Researcher: The target is a DUF59 domain-containing protein from Thermoprotei.

Target sequence: MASLINEAIELYNRFRAPEAKAKLVKIERDKVYVLFEGTFCETCGINDWVEDFKYVLEDLNAKAELEGILEPADGSEHVRIGIFKIKS

Starting nanobody sequence: QVQLQESGGGLVQAGGSLRLSCAASRSLENVLGENWYRQPPGMQRELVATINVNGGADYADSVKGRFTISRDRARNTVYLQMNSLKPEDTGVYYCNALEVDLSERKFTDYWGQGTQVTVSS

In silico complex, binder last:
Amino acid sequence: MASLINEAIELYNRFRAPEAKAKLVKIERDKVYVLFEGTFCETCGINDWVEDFKYVLEDLNAKAELEGILEPADGSEHVRIGIFKIKS
Amino acid sequence: QVQLQESGGGLVQAGGSLRLSCAASRSLENVLGENWYRQPPGMQRELVATINVNGGADYADSVKGRFTISRDRARNTVYLQMNSLKPEDTGVYYCNALEVDLSERKFTDYWGQGTQVTVSS
């Protein structure tokens, strides 16, 4: 699990930075919390940038669902946390 | 609502060691991560180390093998042990914690004020 997620983060960052950069926050059973940080809101596409991580996982032959997006309590448009459920 | 306070910074010669502390004003309940960042002079803030709720740690490549993050839950304190310090480790070090409210789908990003670390050659 962790090596797969680290590879996905490296791929995401290679092709999406500096507009969006991913960082692993936590792995809890089949759930993965990833922080996304950047200027991505300039086009109002924040959720699409978070969902792109699911497609990076699929490119690595993993099945995942985007279960939710956590927003900062202060309303910032520069950071999100995506919750991904990894399927068997 | 939560205050994070760094301490332990200072001036040290290359090859030396420092231990940074980050004390939280209360116990954090639903924590996704506790982190150390640094901001070198004239540069953007960068992640140095993270510790998850289960005690797993991750490090930037530039500090791996030299820095160790740890946590004392009884004291609500996170530490950064910095060994074999180099001049490029110079910067302001910040601690950071992420607290989650899953029912509201929100998180709160707490930051300390920073502590200066200066490594002389």
């Amino acid at each position: 699990m962790a090596s797969l997620i680290n590879e996905a983060i490296e791929l995401y960052n290679r092709f999406r930075a500096p507009e969006a950069k991913a960082k692993l926050v936590k792995i809890e059973r089949d759930k993965v919390y990833v922080l996304f940080e950047g200027t991505f809101c300039e086009t109002c596409g924040i959720n699409d940038w978070v969902e792109d991580f699911k497609y990076v996982l699929e490119d690595l032959n993993a099945k995942a669902e985007l279960e939710g997006i956590l927003e900062p309590a202060d309303g910032s448009e520069h950071v999100r946390i995506g919750i991904f459920k990894i399927k068997s | 609502q939560v205050q994070l306070q760094e301490s332990g910074g200072g001036l040290v010669q290359a090859g030396g060691s420092l231990r940074l502390s980050c004390a939280a004003s209360r116990s954090l309940e639903n924590v996704l991560g506790e982190n150390w960042y640094r901001q070198p002079p004239g540069m953007q803030r960068e992640l140095v180390a993270t510790i998850n709720v289960n005690g797993g740690a991750d490090y930037a490549d530039s500090v791996k093998g030299r820095f160790t993050i740890s946590r004392d839950r009884a004291r609500n304190t996170v530490y950064l042990q910095m060994n074999s310090l180099k001049p490029e480790d110079t910067g302001v070090y910040y601690c950071n914690a992420l607290e989650v409210d899953l029912s509201e789908r929100k998180f709160t990003d707490y930051w300390g004020q920073g502590t200066q670390v200066t490594v002389s050659s």

Modeller: All the structures and binding outcomes here come from a prediction model, not from measurement.

Researcher: Numbering each chain sequentially, what does D109Q do in the nanobody's CDR3?

Modeller: Predicted affinity rises. The starting design cannot be placed reliably on the target, whereas this variant can, with Gln109 just grazing the target's Leu35. So light a touch explains little, but removing a negative charge beside a hydrophobic residue may help. The variant becomes the running best.

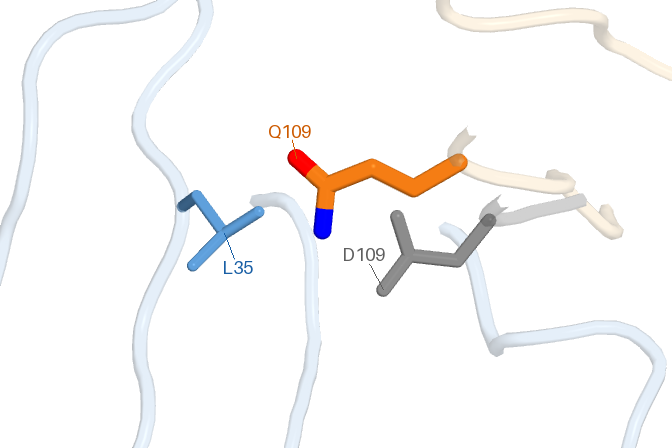
Close-up of D109Q by the target's Leu35, with the old side chain gray, the new one orange and target residues blue. Here and below, any dashes link polar atoms that lie close in one sampled model; the text counts only contacts that most of the models share.

Researcher: What about R105E, also in CDR3?

Modeller: Computed binding is about the same, so the running best stands. Arg105 and Glu105 both hydrogen-bond to the target's Glu71 backbone to backbone, which may be why reversing the charge is tolerated. The binder's Lys106 loses its packing and salt bridge with Glu71, at no evident net cost.

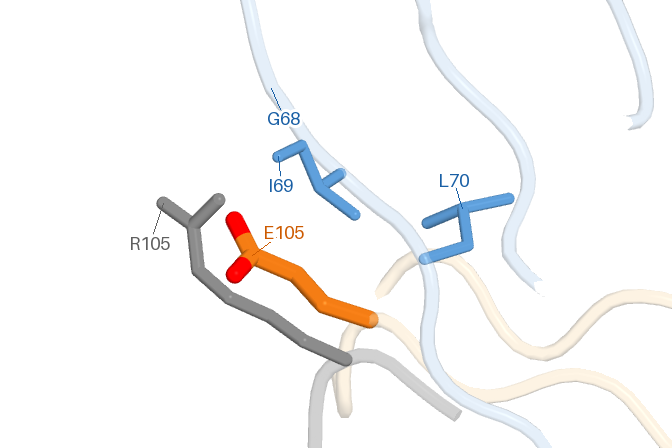
R105E, shown with the target's Gly68, Ile69 and Leu70.

Researcher: And F107Y, further along that loop?

Modeller: The modelled interface deteriorates, and the mutation is dropped. Phe107 nestles against the target's Leu70, Glu71, Pro72, Val79, Arg80 and Ile81, while its backbone hydrogen-bonds to those of Glu71 and Ala73. With tyrosine, the binder's placement becomes uncertain. The added hydroxyl probably suits this largely nonpolar patch poorly.

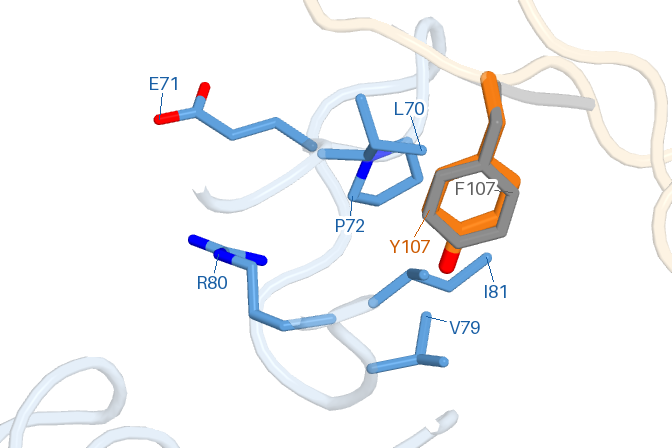
F107Y among the target's Leu70, Pro72, Val79 and Ile81.

Researcher: How does F107T compare with the running best?

Modeller: Predicted affinity falls sharply, and no reliable binding arrangement emerges. Threonine is small and polar, so it presumably cannot cover the surface that the phenyl ring does. Phe107 stays.

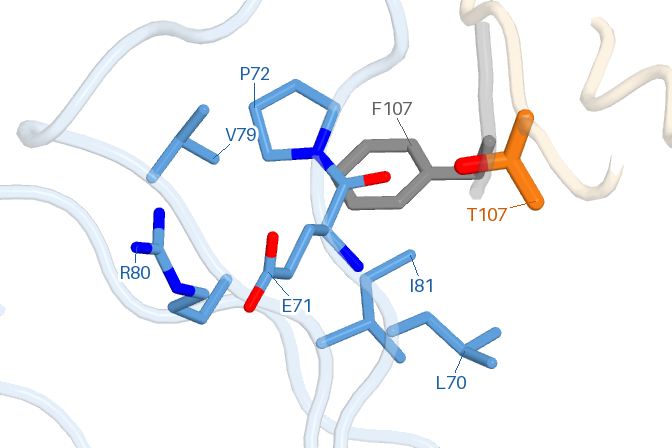
F107T laid onto the earlier design's pose, with the target's Leu70, Pro72, Val79 and Ile81.

Researcher: What happens with N35M in CDR1?

Modeller: Predicted affinity is essentially unchanged. Asn35 only brushes the target's Val25, and Met35 makes no consistent contact. The longer, greasier side chain seems to find nothing to hold, and it is not carried forward.

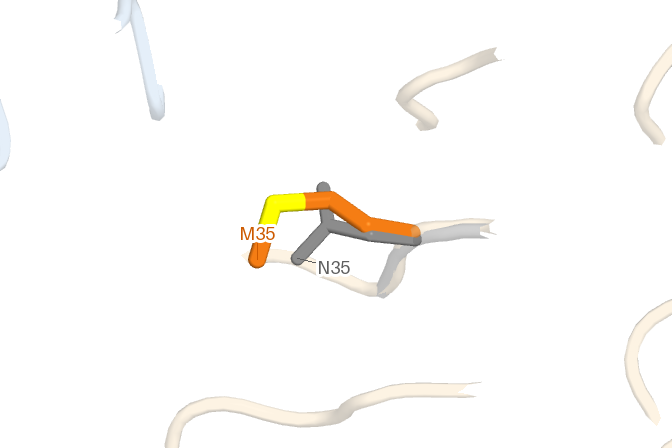
N35M, with the old binder laid onto the new pose and no target residue close enough to draw.

Researcher: What comes of F107W?

Modeller: Computed binding goes down a long way. Phenylalanine's fit around the target's Pro72 and Ile81 gives way to a complex that cannot be modelled with confidence. Tryptophan is aromatic too, but its double ring may be too bulky here. The running best is unchanged.

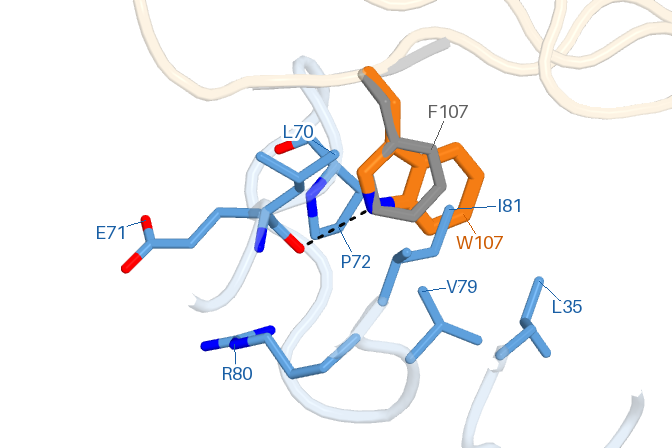
F107W near the target's Leu35, Leu70, Pro72, Val79 and Ile81.

Researcher: How does V31L fare, in CDR1?

Modeller: The modelled interface improves, and this variant is the new running best. Neither Val31 nor Leu31 keeps in contact with the target, but other binder residues gain: Tyr37 hydrogen-bonds to the target's Lys23, Asn52 rests against its Val25, and Val53 forms a backbone hydrogen bond with that same valine. The salt bridge from the binder's Lys106 to Glu71 is lost. The effect looks indirect, perhaps a shift in CDR1 that lets CDR2 settle against the target's strand.

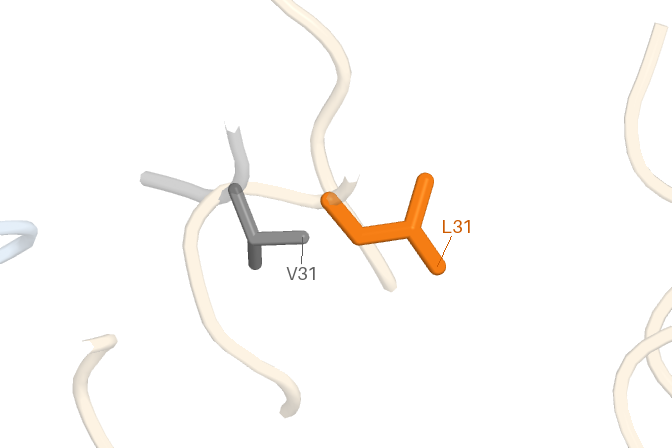
V31L, with the old binder laid onto the new pose and no target residue within drawing range.

Researcher: And V100A, in CDR3?

Modeller: Predicted affinity increases greatly, so V100A joins D109Q and V31L in the running best. Val100 presses against the target's Leu70, which Ala100 only skims. Meanwhile the binder's Thr50 gains packing against the target's Lys23, and its Leu32 comes away from Lys26. A smaller side chain may let the whole binder seat better, so more contact at one position is not always an advantage.

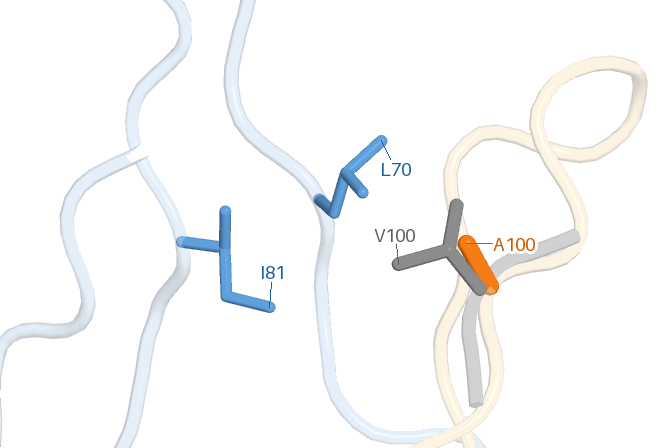
V100A beside the target's Leu70 and Ile81.

Researcher: What is the effect of V53L in CDR2?

Modeller: Predicted affinity is much lower. Val53 pairs its backbone with the target's Val25 and lies against Lys26. Leu53 loses that hydrogen bond and hardly reaches Lys26. The binder's Asn52 slides from Val25 to Lys26, and its Leu32 picks up the target's Tyr33. The longer side chain apparently disturbs the pairing with this strand, so valine is retained.

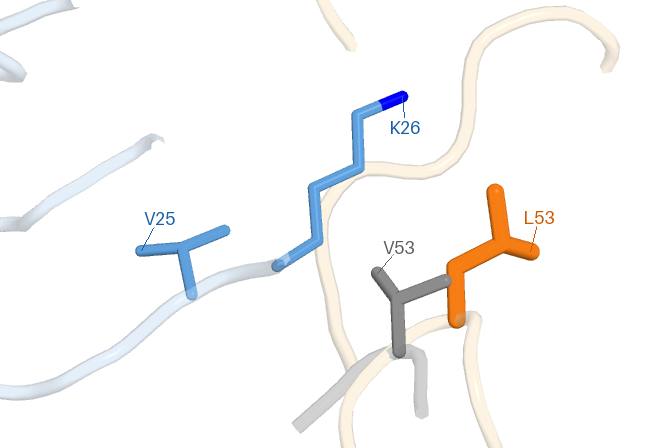
V53L with the target's Val25 and Lys26.

Researcher: What does L102K do in CDR3?

Modeller: Computed binding goes down steeply, and the mutation is discarded. Leu102 makes a hydrophobic contact with the target's Leu70, while Lys102 has no lasting contact at all. Lysine's charged tip likely prefers water to that leucine.

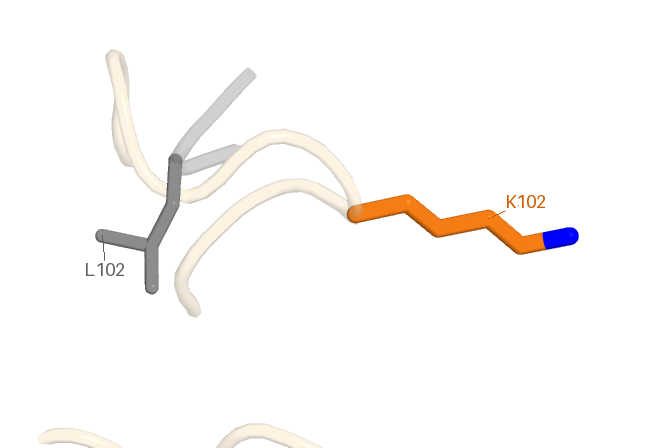
L102K, with the old binder laid onto the new pose and no target residue near enough to show.

Researcher: How about F107V?

Modeller: Predicted affinity decreases. Val107 keeps the backbone hydrogen bonds to the target's Glu71 and Ala73 and still meets Leu70 and Ile81, but it gives up packing with Glu71, Pro72, Val79 and Arg80. The binder's Lys106 now leans on Ala73. Valine seems to preserve the backbone pairing while covering too little of the patch, so Phe107 remains.

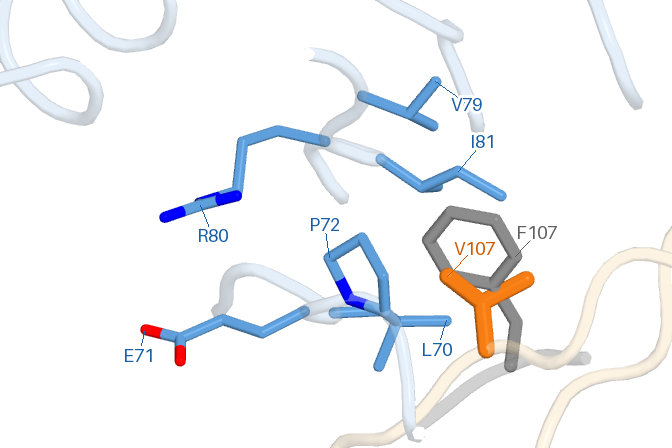
F107V among the target's Leu70, Glu71, Pro72, Val79, Arg80 and Ile81.

Researcher: And F107Y, this time on the running best that carries Leu31 and Ala100?

Modeller: The modelled interface deteriorates severely. Once again, Phe107's well-defined contacts are replaced by an uncertain placement. Seeing this in both backgrounds supports the idea that the site does not accommodate a hydroxyl on the ring. Tyrosine is not adopted.

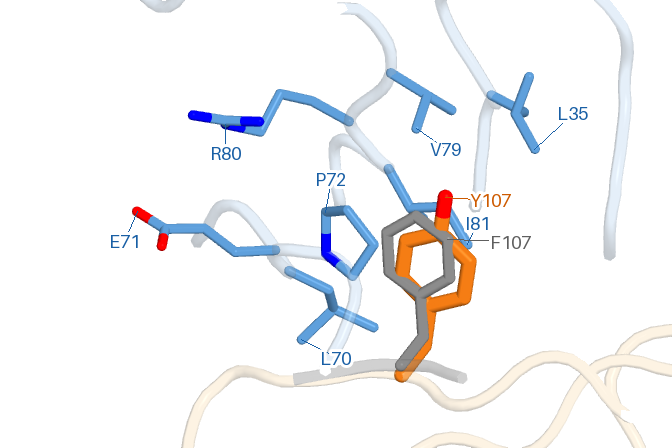
F107Y alongside the target's Leu35, Leu70, Pro72, Val79 and Ile81.

Researcher: What follows from L32I in CDR1?

Modeller: There is a large fall in predicted affinity. Leu32 sits against the target's Val25, and with isoleucine the binder has no dependable docking position. The residues are equal in size and similarly hydrophobic, so shape is the likely cause, as isoleucine branches closer to the backbone. Leucine stays.

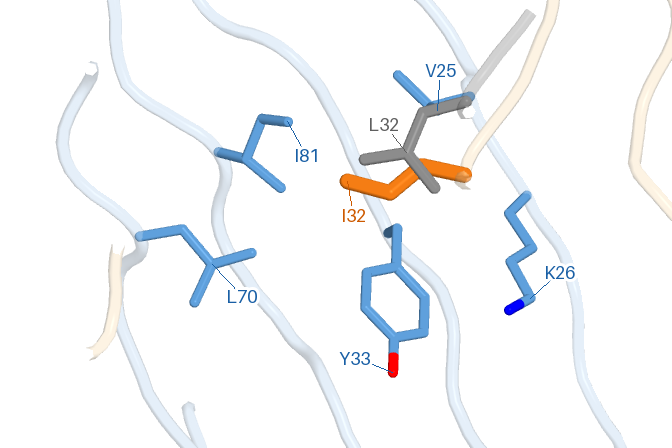
L32I near the target's Val25, Lys26 and Tyr33.

Researcher: Where does F107I leave things?

Modeller: Predicted affinity is far lower, and the running best holds. Ile107 keeps the backbone hydrogen bonds and the packing with the target's Leu70, Glu71, Pro72 and Ile81, but misses Val79 and Arg80. The binder's Arg105 and Lys106 gain contact with Leu70 and Ala73, respectively. A flat ring probably fits better than a branched chain, though the contacts do not explain why isoleucine costs more than valine.

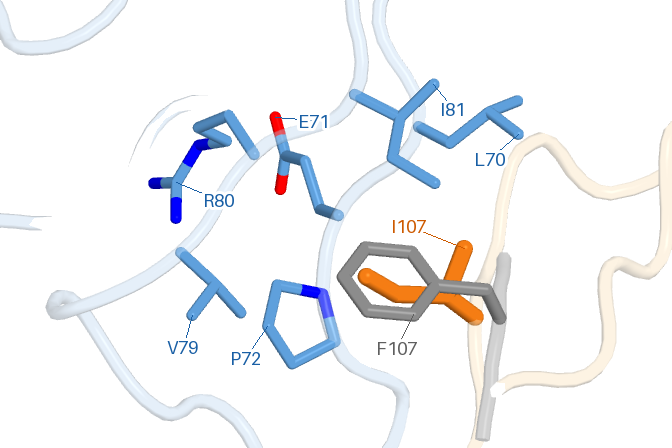
F107I with the target's Leu70, Glu71, Pro72, Val79, Arg80 and Ile81.

Researcher: What about its neighbour, with K106R?

Modeller: Computed binding hardly moves. Lys106 lies along the target's Glu71, whereas Arg106 only glances off Leu70, Glu71 and Ala73, and the binder's Thr50 loses its contact with the target's Lys23. Either long, positive side chain seems acceptable, and lysine is kept.

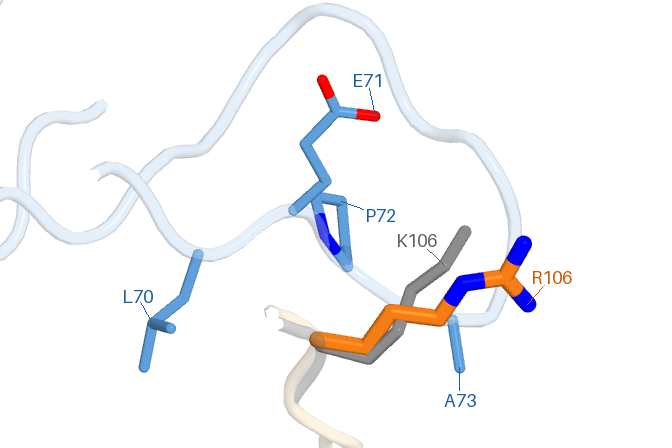
K106R by the target's Leu70, Glu71, Pro72 and Ala73.

Researcher: What does L32P do?

Modeller: Predicted affinity decreases drastically, so proline is left out. Leu32's packing against the target's Val25 is replaced by a faint touch on Lys26. Proline has less reach and constrains the backbone. As with isoleucine, the position appears to need leucine's particular shape.

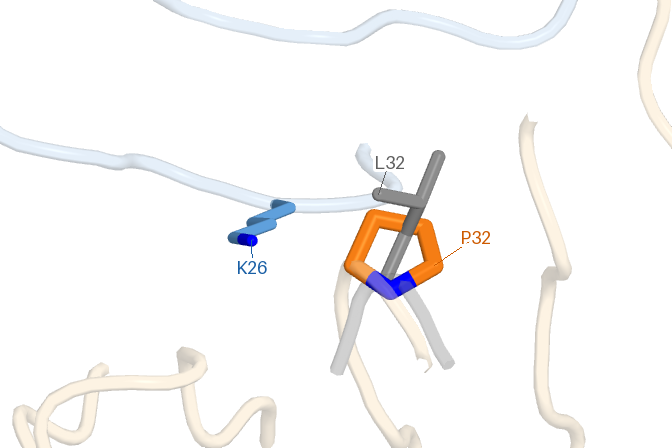
L32P near the target's Lys26, with the old binder laid onto the new pose.

Researcher: And V53T?

Modeller: Computed binding goes down heavily, and Val53 stays. Thr53 keeps both the backbone hydrogen bond to the target's Val25 and the packing against Lys26, so the contacts do not account for the loss. Threonine swaps one of valine's methyl groups for a hydroxyl. Taken with V53L, this suggests that the position needs to be both compact and nonpolar.

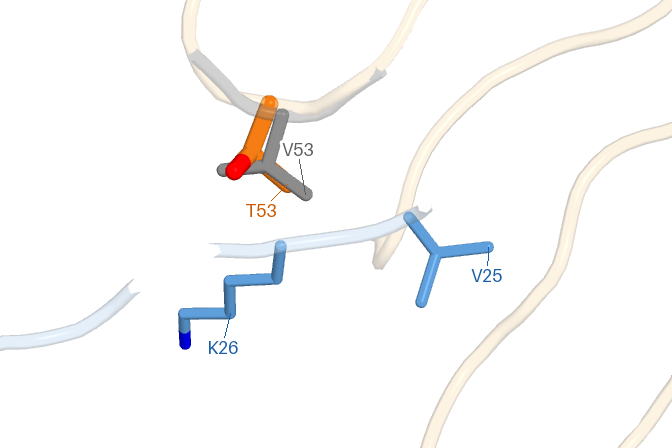
V53T beside the target's Val25 and Lys26.

Researcher: Which design is best overall?

Modeller: The V31L/V100A/D109Q variant. Its predicted affinity is far higher than the starting design's, and its interface is modelled with confidence.

Final sequence: QVQLQESGGGLVQAGGSLRLSCAASRSLENLLGENWYRQPPGMQRELVATINVNGGADYADSVKGRFTISRDRARNTVYLQMNSLKPEDTGVYYCNALEADLSERKFTQYWGQGTQVTVSS

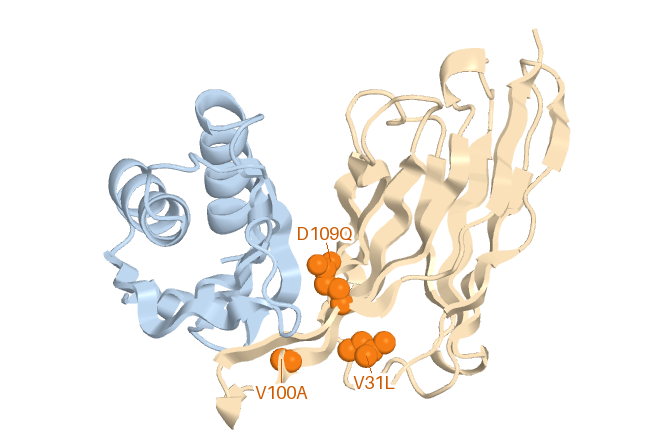
The whole final complex, with the target pale blue, the binder pale orange and the side chains that differ from the start as orange spheres.

Researcher: What does this target want from a binder?

Modeller: The predictions favor a binder that holds two strand regions through backbone hydrogen bonds and closely fitted nonpolar side chains. In one, Phe107 covers the patch around the target's Leu70, Pro72, Val79 and Ile81. Binder residues 105 and 107 pair with Glu71's backbone, while Leu102 meets Leu70 and Leu98 meets Leu35.

In the other, the binder's Leu32 and Asn52 rest on the target's Val25, Val53 pairs with its backbone, and Asn54 hydrogen-bonds to Ile27's backbone. The binder's Asn35 and Thr50 engage Lys23, and its framework Tyr37 now hydrogen-bonds to the target's Glu37.

The predictions also favor Leu31, a small Ala100 and a neutral Gln109, although these make little or no direct contact. Positions 35, 105 and 106 tolerate the substitutions tried. They disfavor bulkier, smaller or more polar replacements for Phe107, lysine at 102, isoleucine or proline at 32, and a longer or polar side chain at 53.